The target is an extracellular solute-binding protein from Paenibacillus, and the binder is a 65-residue minibinder.

Target sequence: MLRMKRKTKWGAALSTMLLAAALLTGCGNKADLSVFMIPETGMPDSVTQSIKTNLQEKMGDKTVEVYGSPIYNAQKLIVEYIAGEHGILVIPKSDFVSMVGEGGGQPLDDLFKAEDYPDGVMTGTVYKENDEEVQEKHLYGIPVKQAEMFKKAGFVPDDLFLIIPTNAPDLALSQQAMKGMVNP

Starting binder: SRRYRRRIRRRVVRFLKRILRRLDEENGGDNDEFYFEIMPIAGEVFSDEEAEELYEYILPLRARR

Co-folded model of the target and the binder:
């Protein structure tokens, strides 16, 4: 049986409206770069504002929006990945491993030396020509505890990683932002 | 660019299917709330064909309540 928006039960409609409202906020005022952060403990507003201020300084004329979720919800992360048009995700280790393993993260070897960030090295799924899926070992994430912008903000949990999602709207801009966040 | 974006969408569809399968295995099919959240979003993000593919994939995963 096909589930369409107009066939949604009323109980689920509330959850759908909350997700749609979040998407409309992002769609209605699209920045050049969007960052989404969802640590397991919740993201303090002060950290979100510190990251936004410092990242905006690094990005010059490109506009930046930074979102920190006050609560952790794995389904929210998936929705933000598919629909949020984020160029950078800041996610817990278990989500980092899962998403990169399923092809959700970009290799970072062109930006950083993998030997400097051993905890971000794993075998993940990458897409080749013809959309062939291949398992490859790369640096895929940077621990926030090794990212200077997070150290400056005073928020360096052991289990949090910076990644570039495979569907980042502007890969070059995401790479620029990642470098600025890690080594300003 | 148009071909590149289509390739990216197809990769995201495959990624989402894998995640949906994993959630089904972990929760024994008790994921109706998430399915209701993702279905209208899929219609906005993906082509009609891609969204239909996801709907057909989700149908057998829905929890029996």

All structures are computed, and each change in binding reflects how a structure prediction model rates that variant's interface, not a measurement.

The binder's first helix sets Arg7, Arg11, Arg14, Arg18 and Arg22 against an acidic stretch formed by the target's Glu102, Asp131 and Glu133. Its Val12, Phe15, Leu16 and Ile19 cover a largely nonpolar patch around the target's Ile78, Tyr81, Ile82 and Met99. The second helix adds Phe34, Ile38, Ile41 and Val45 along the target helix spanning Gln75 to Ala83.

Each design is made from the reference, the best so far, and compared with it. Mutations are always in the binder.

## Design 1

Ile8 to Leu alters a residue resting on the target's Asn167, and Glu33 to Arg one with no steady contact. Predicted binding is much weaker. Leu8 still meets Asn167 and Arg33 finds no partner, while the binder's Val12 leaves the target's Tyr81. Either the new shape or the reversed charge could be responsible.

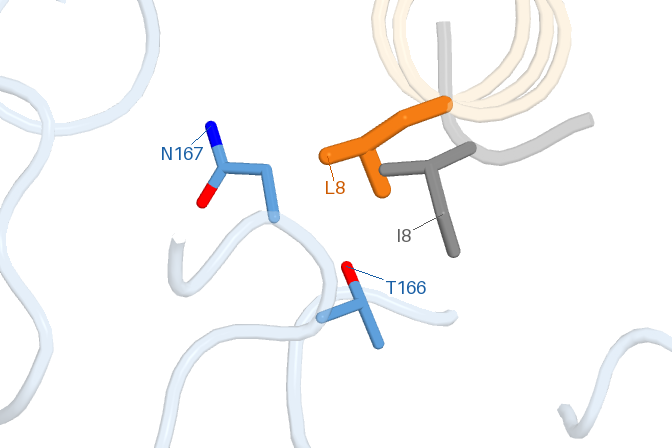
Ile8 to Leu beside Thr166 and Asn167, with the old side chain gray, the new one orange and target residues blue. These views use one predicted model apiece and draw its polar contacts as dashes; some don't hold up in repeat predictions, and the text doesn't count them.

## Design 2

Leu23 to Ile changes a residue grazing the target's Gln75, and Glu37 to Leu one without a stable partner. Expected affinity is about the same. Leu37 reaches the target's Val79, but the binder's Arg18 loses its salt bridge to Glu102 and Arg22 its hydrogen bond to Ser98. Gains and losses may cancel, and the reference stays.

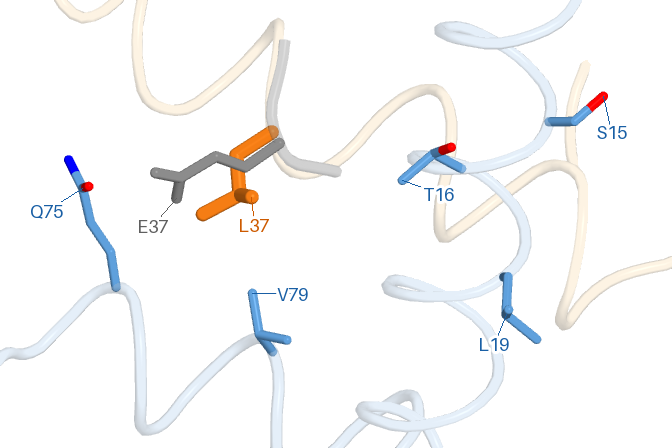
Glu37 to Leu, with target residues including Gln75 and Val79.

## Design 3

Ile19 to Leu reshapes a side chain lying against the target's Ile78. This design is less likely to bind, by the model. Leu19 keeps that contact, but the binder's Val12 parts from Ile82 and Arg22 from Ser98. Isoleucine's branch near the backbone may seat the helix better.

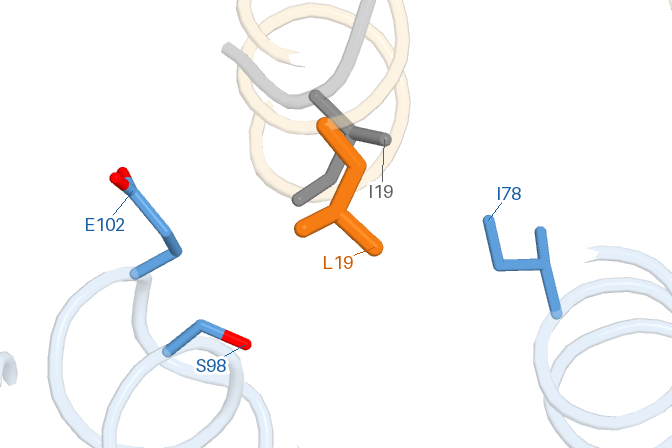
Ile19 to Leu among the target's Ile78, Ser98 and Glu102.

## Design 4

Phe34 to Ala removes a ring touching the target's Gln75 and Ile78, while Arg62 to Ile lies off the interface. The pair is expected to reduce affinity. Ala34 reaches only Gln75, and the binder's Ile38 trades Ile82 for Ile78. Lost nonpolar coverage is a plausible cause, though neither mutation is tested alone.

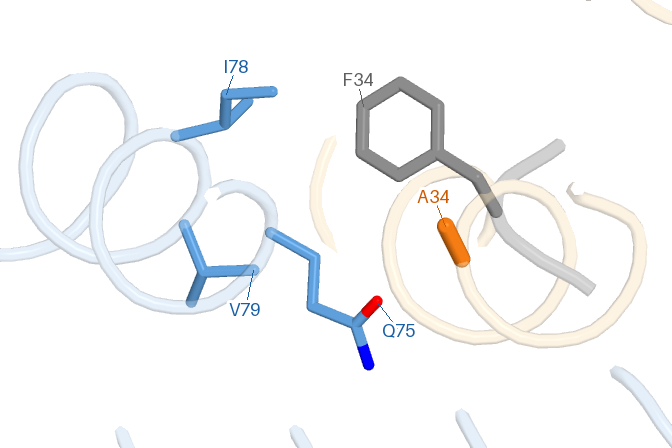
Phe34 to Ala near the target's Gln75, Ile78 and Val79.

## Design 5

Arg7 to Tyr replaces a salt-bridge partner of the target's Asp131, and Glu37 to Arg a residue with no lasting contact. Predicted binding weakens. The pose shifts, with Tyr7 against the target's Tyr127 and Asp131, and Arg37 hydrogen bonded to Gln75. These contacts may not make up for losing a positive charge beside an acidic surface.

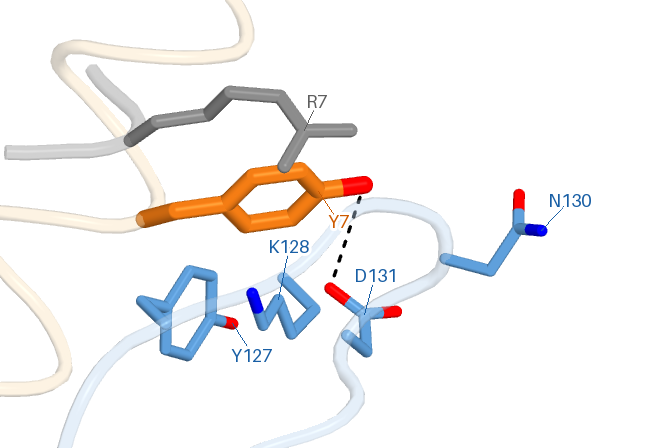
Arg7 to Tyr with the target's Tyr127, Lys128, Asn130 and Asp131.

## Design 6

Arg18 to Met changes a residue that forms salt bridges with the target's Glu102 and Glu133 and hydrogen bonds to the Glu102 backbone. Arg62 to Tyr alters a position outside the interface. The model finds binding far less likely and cannot place the binder with confidence. Uncharged methionine cannot pair with the glutamates, which is the likelier explanation, although Tyr62 may contribute.

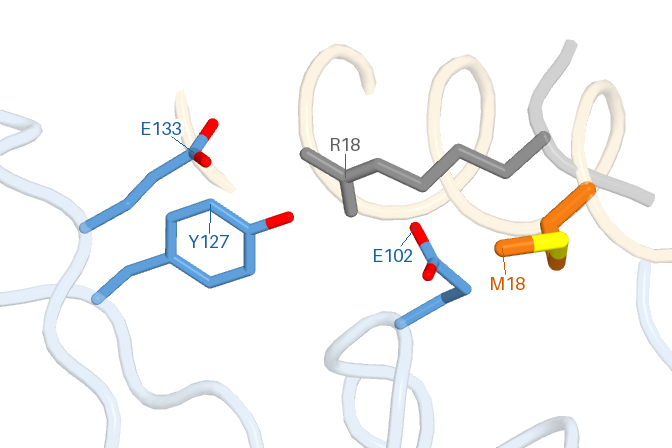
Arg18 to Met beside the target's Glu102, Tyr127 and Glu133.

## Design 7

Arg7 to Lys and Arg18 to Lys alter the residues paired with the target's Asp131 and with Glu102 and Glu133, respectively. Together they are expected to enhance affinity, and this becomes the reference.

Lys7 hydrogen bonds to the backbone of Glu129, while Lys18 rests on Glu102 and keeps the Glu133 salt bridge. The binder's Arg11 gains hydrogen bonds to Tyr127 and Lys128, and Phe15 reaches Gly103. Lysine's smaller tip may let the helix settle while preserving charge. The Val12 contact with Ile82 disappears here too, so it seems dispensable.

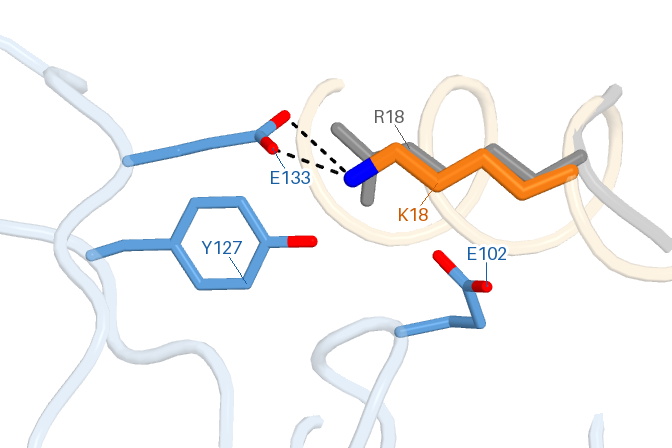
Arg18 to Lys beside the target's Glu102, Tyr127 and Glu133.

## Design 8

Glu37 to Leu changes a residue now brushing the target's Val79, and Val45 to Pro one that sits on Ile82 and Ala83. Predicted affinity falls sharply. Neither new residue holds a contact. Leu37 was tolerated in design 2, so suspicion falls on proline, which lacks a backbone amide hydrogen and may distort the second helix.

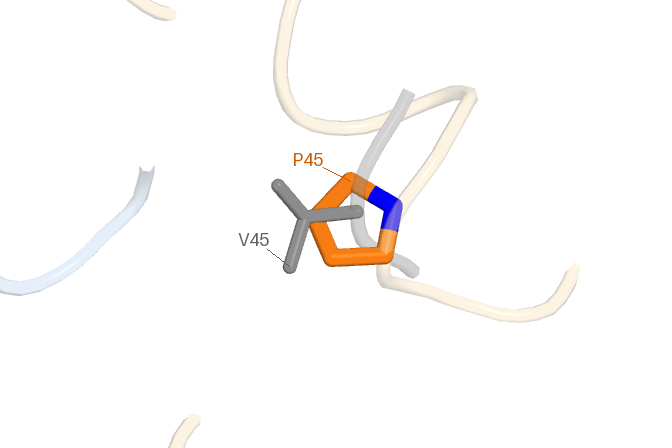
Val45 to Pro, with the old binder overlaid on the new pose and no target residue close enough to draw.

## Design 9

Ile19 to Leu returns, with Ile19 now touching the target's Ile78 and Glu102, alongside Glu50 to Leu away from the interface. Binding is predicted to be much weaker. Leu19 loses Ile78 and only skims Ser98, Met99 and Glu102. This agrees with design 3, though Leu50, which contacts nothing steadily, may add to the loss.

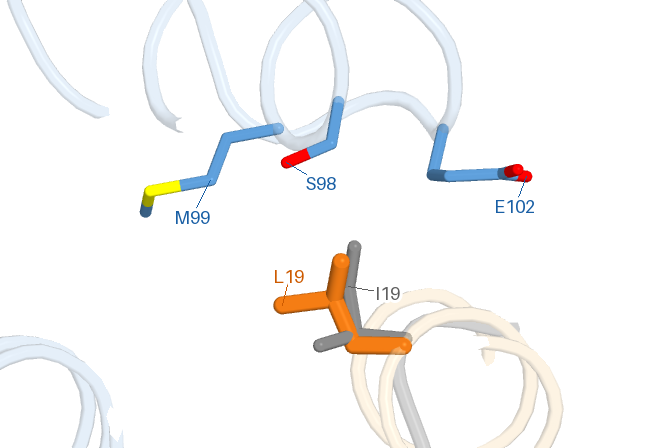
Ile19 to Leu near the target's Ser98, Met99 and Glu102, with the old binder overlaid on the new pose.

## Design 10

Glu37 to Gln neutralizes a side chain at the fringe of the target's Val79. Predicted binding is essentially unchanged, so the reference stands. Gln37 makes only glancing contact with Gln75, suggesting that the charge here matters little.

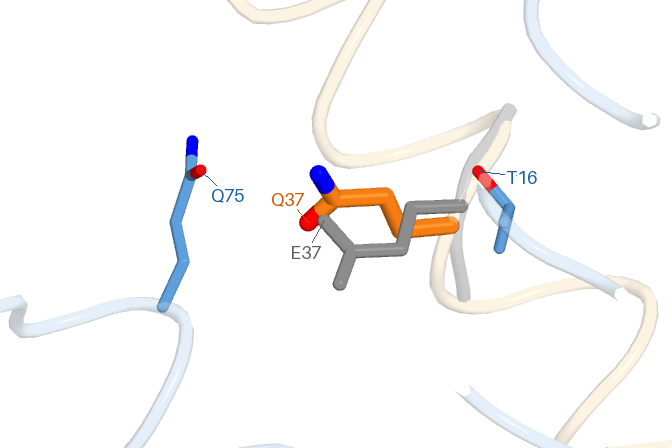
Glu37 to Gln near the target's Thr16 and Gln75, with the old binder overlaid on the new pose.

## Design 11

Glu56 to Asp shortens a third-helix residue with no steady target contact. The model sees no real difference, and the mutation is not kept. Asp56 has the same charge and likewise stays clear of the target.

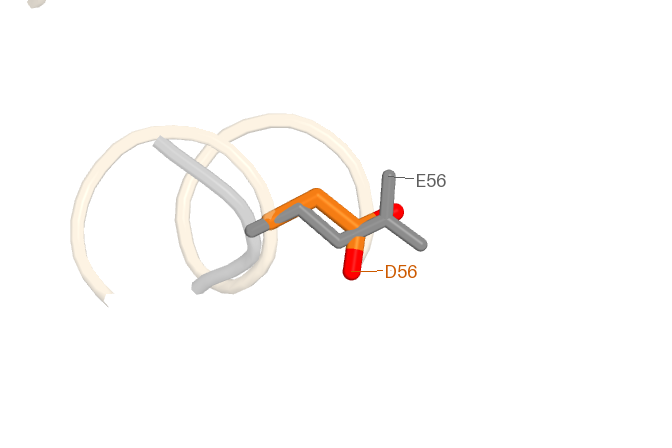
Glu56 to Asp, with no target residue close enough to draw.

## Design 12

Arg11 to Asp reverses the charge of a residue that lies on the target's Tyr127, hydrogen bonds to Tyr127 and Lys128, and pairs with Asp131. Predicted binding is stronger, making this the new reference.

Asp11 retains only the packing on Tyr127. However, the binder's Lys7 now bonds to the Tyr127 backbone, Arg14 leans on that tyrosine, and Ile8 reaches Thr166. A shorter side chain may make room for its neighbors, and its negative charge could stabilize this very basic helix.

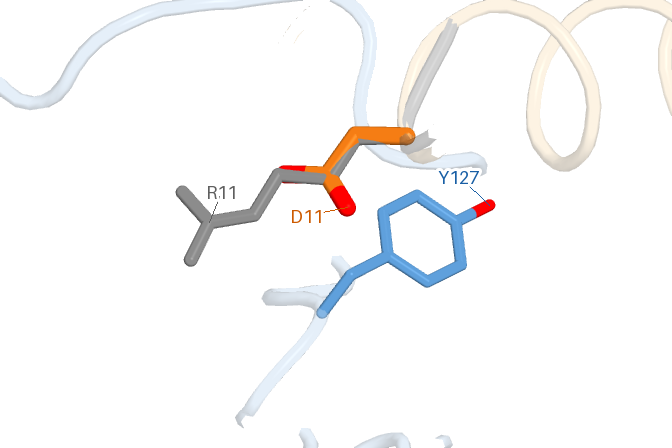
Arg11 to Asp beside the target's Tyr127, with the old binder overlaid on the new pose.

## Design 13

Ile8 to Thr changes a residue touching the target's Thr166 and Asn167. Asp30 to Gly and Pro60 to Gly affect positions without stable contacts. Expected affinity holds about level, and the reference remains. The pose shifts and Thr8 keeps only Asn167. In possible compensation, the binder's Arg3 pairs with Glu85 and Tyr4 bonds to the Ile82 backbone.

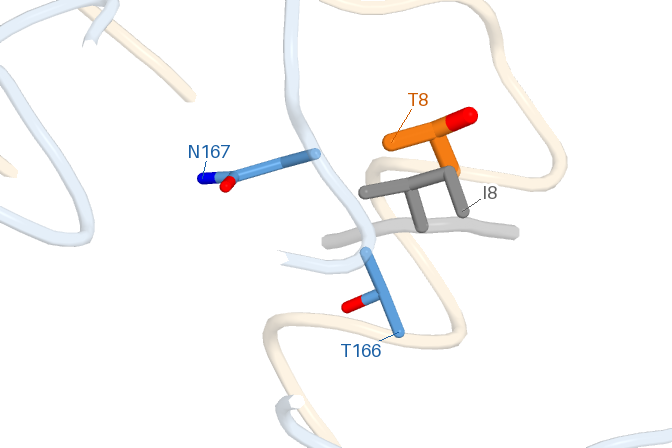
Ile8 to Thr beside the target's Thr166 and Asn167.

## Design 14

Asn27 to Thr replaces a residue just reaching the target's Gln75, and Leu59 to Arg one with no steady partner. The design is more likely to bind, by the model, and takes over as the reference. Neither new side chain holds a target contact, but the binder's Leu23 settles on Gln75 and Val45 regains Ala83. The effect appears indirect, and the contacts do not reveal its cause.

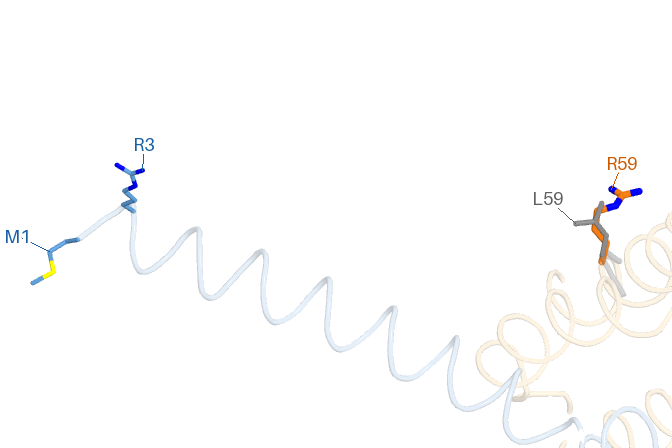
Leu59 to Arg, with the target's Met1 and Arg3.

## Design 15

Leu23 to Tyr enlarges a residue resting on the target's Gln75. Glu37 to Gln and Pro60 to Gly change residues with no steady contact in the reference. The combination is expected to enhance affinity and is kept.

Tyr23 both packs against and hydrogen bonds to Gln75, and Gln37 meets Val79, although the binder's Asn31, Phe34 and Ile38 give up contacts. A ring with a hydroxyl suits glutamine's polar side chain. The other mutations appeared in designs with little predicted change, so Tyr23 is a plausible but unproven source of the gain.

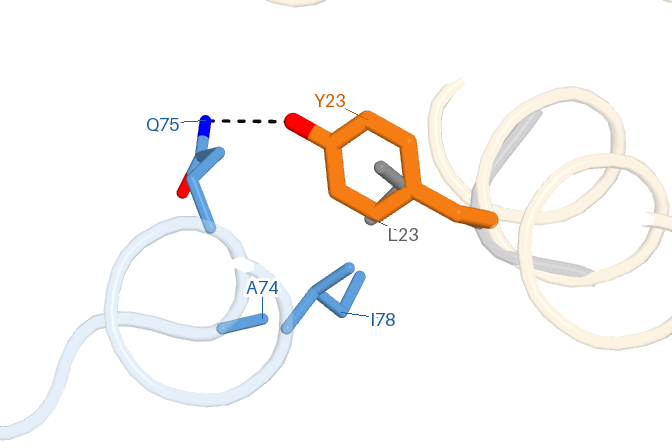
Leu23 to Tyr near the target's Ala74, Gln75 and Ile78.

## What the target asks of a binder

Design 15 is the best overall, with a confidently modelled interface and far stronger predicted binding than the start. It carries Lys7, Asp11, Lys18, Tyr23, Thr27, Gln37, Arg59 and Gly60.

Final binder: SRRYRRKIRRDVVRFLKKILRRYDEETGGDNDEFYFQIMPIAGEVFSDEEAEELYEYIRGLRARR

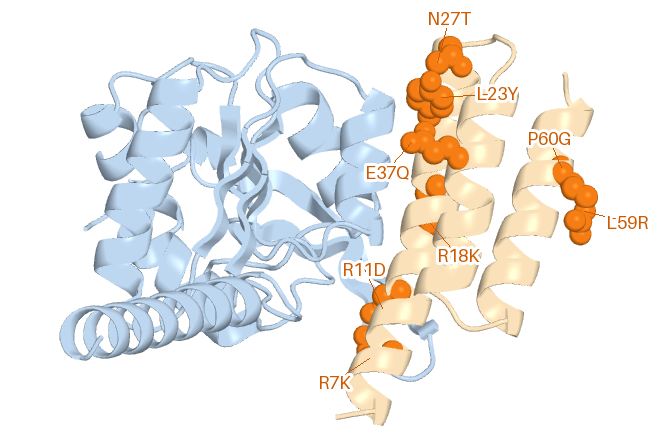
The final complex, with the target pale blue, the binder pale orange and side chains that differ from the start as orange spheres.

The predictions favor a nonpolar center. The binder's Phe15 covers the target's Tyr81, Met99 and Glu102 to Gly104, while Ile19 and Phe34 meet Ile78. Leu16, Ile41 and Val45 extend this cover over Val79, Ile82 and Ala83.

Around it, they favor positive side chains facing the target's acids: Arg10 at Asp131, Arg14 and Lys18 at Glu133, and Arg22 at Glu102. Beside the target's Tyr127, the model prefers a short Asp11 to arginine, with Lys7 bonding to the backbone. At the other end, Tyr23 offers both packing and a hydrogen bond to Gln75.

The clearest thing to avoid is leucine at binder position 19. Uncharged residues at 7 or 18, leucine at 8, alanine at 34 and proline at 45 also accompany weaker predicted binding, though each was tried only alongside another mutation.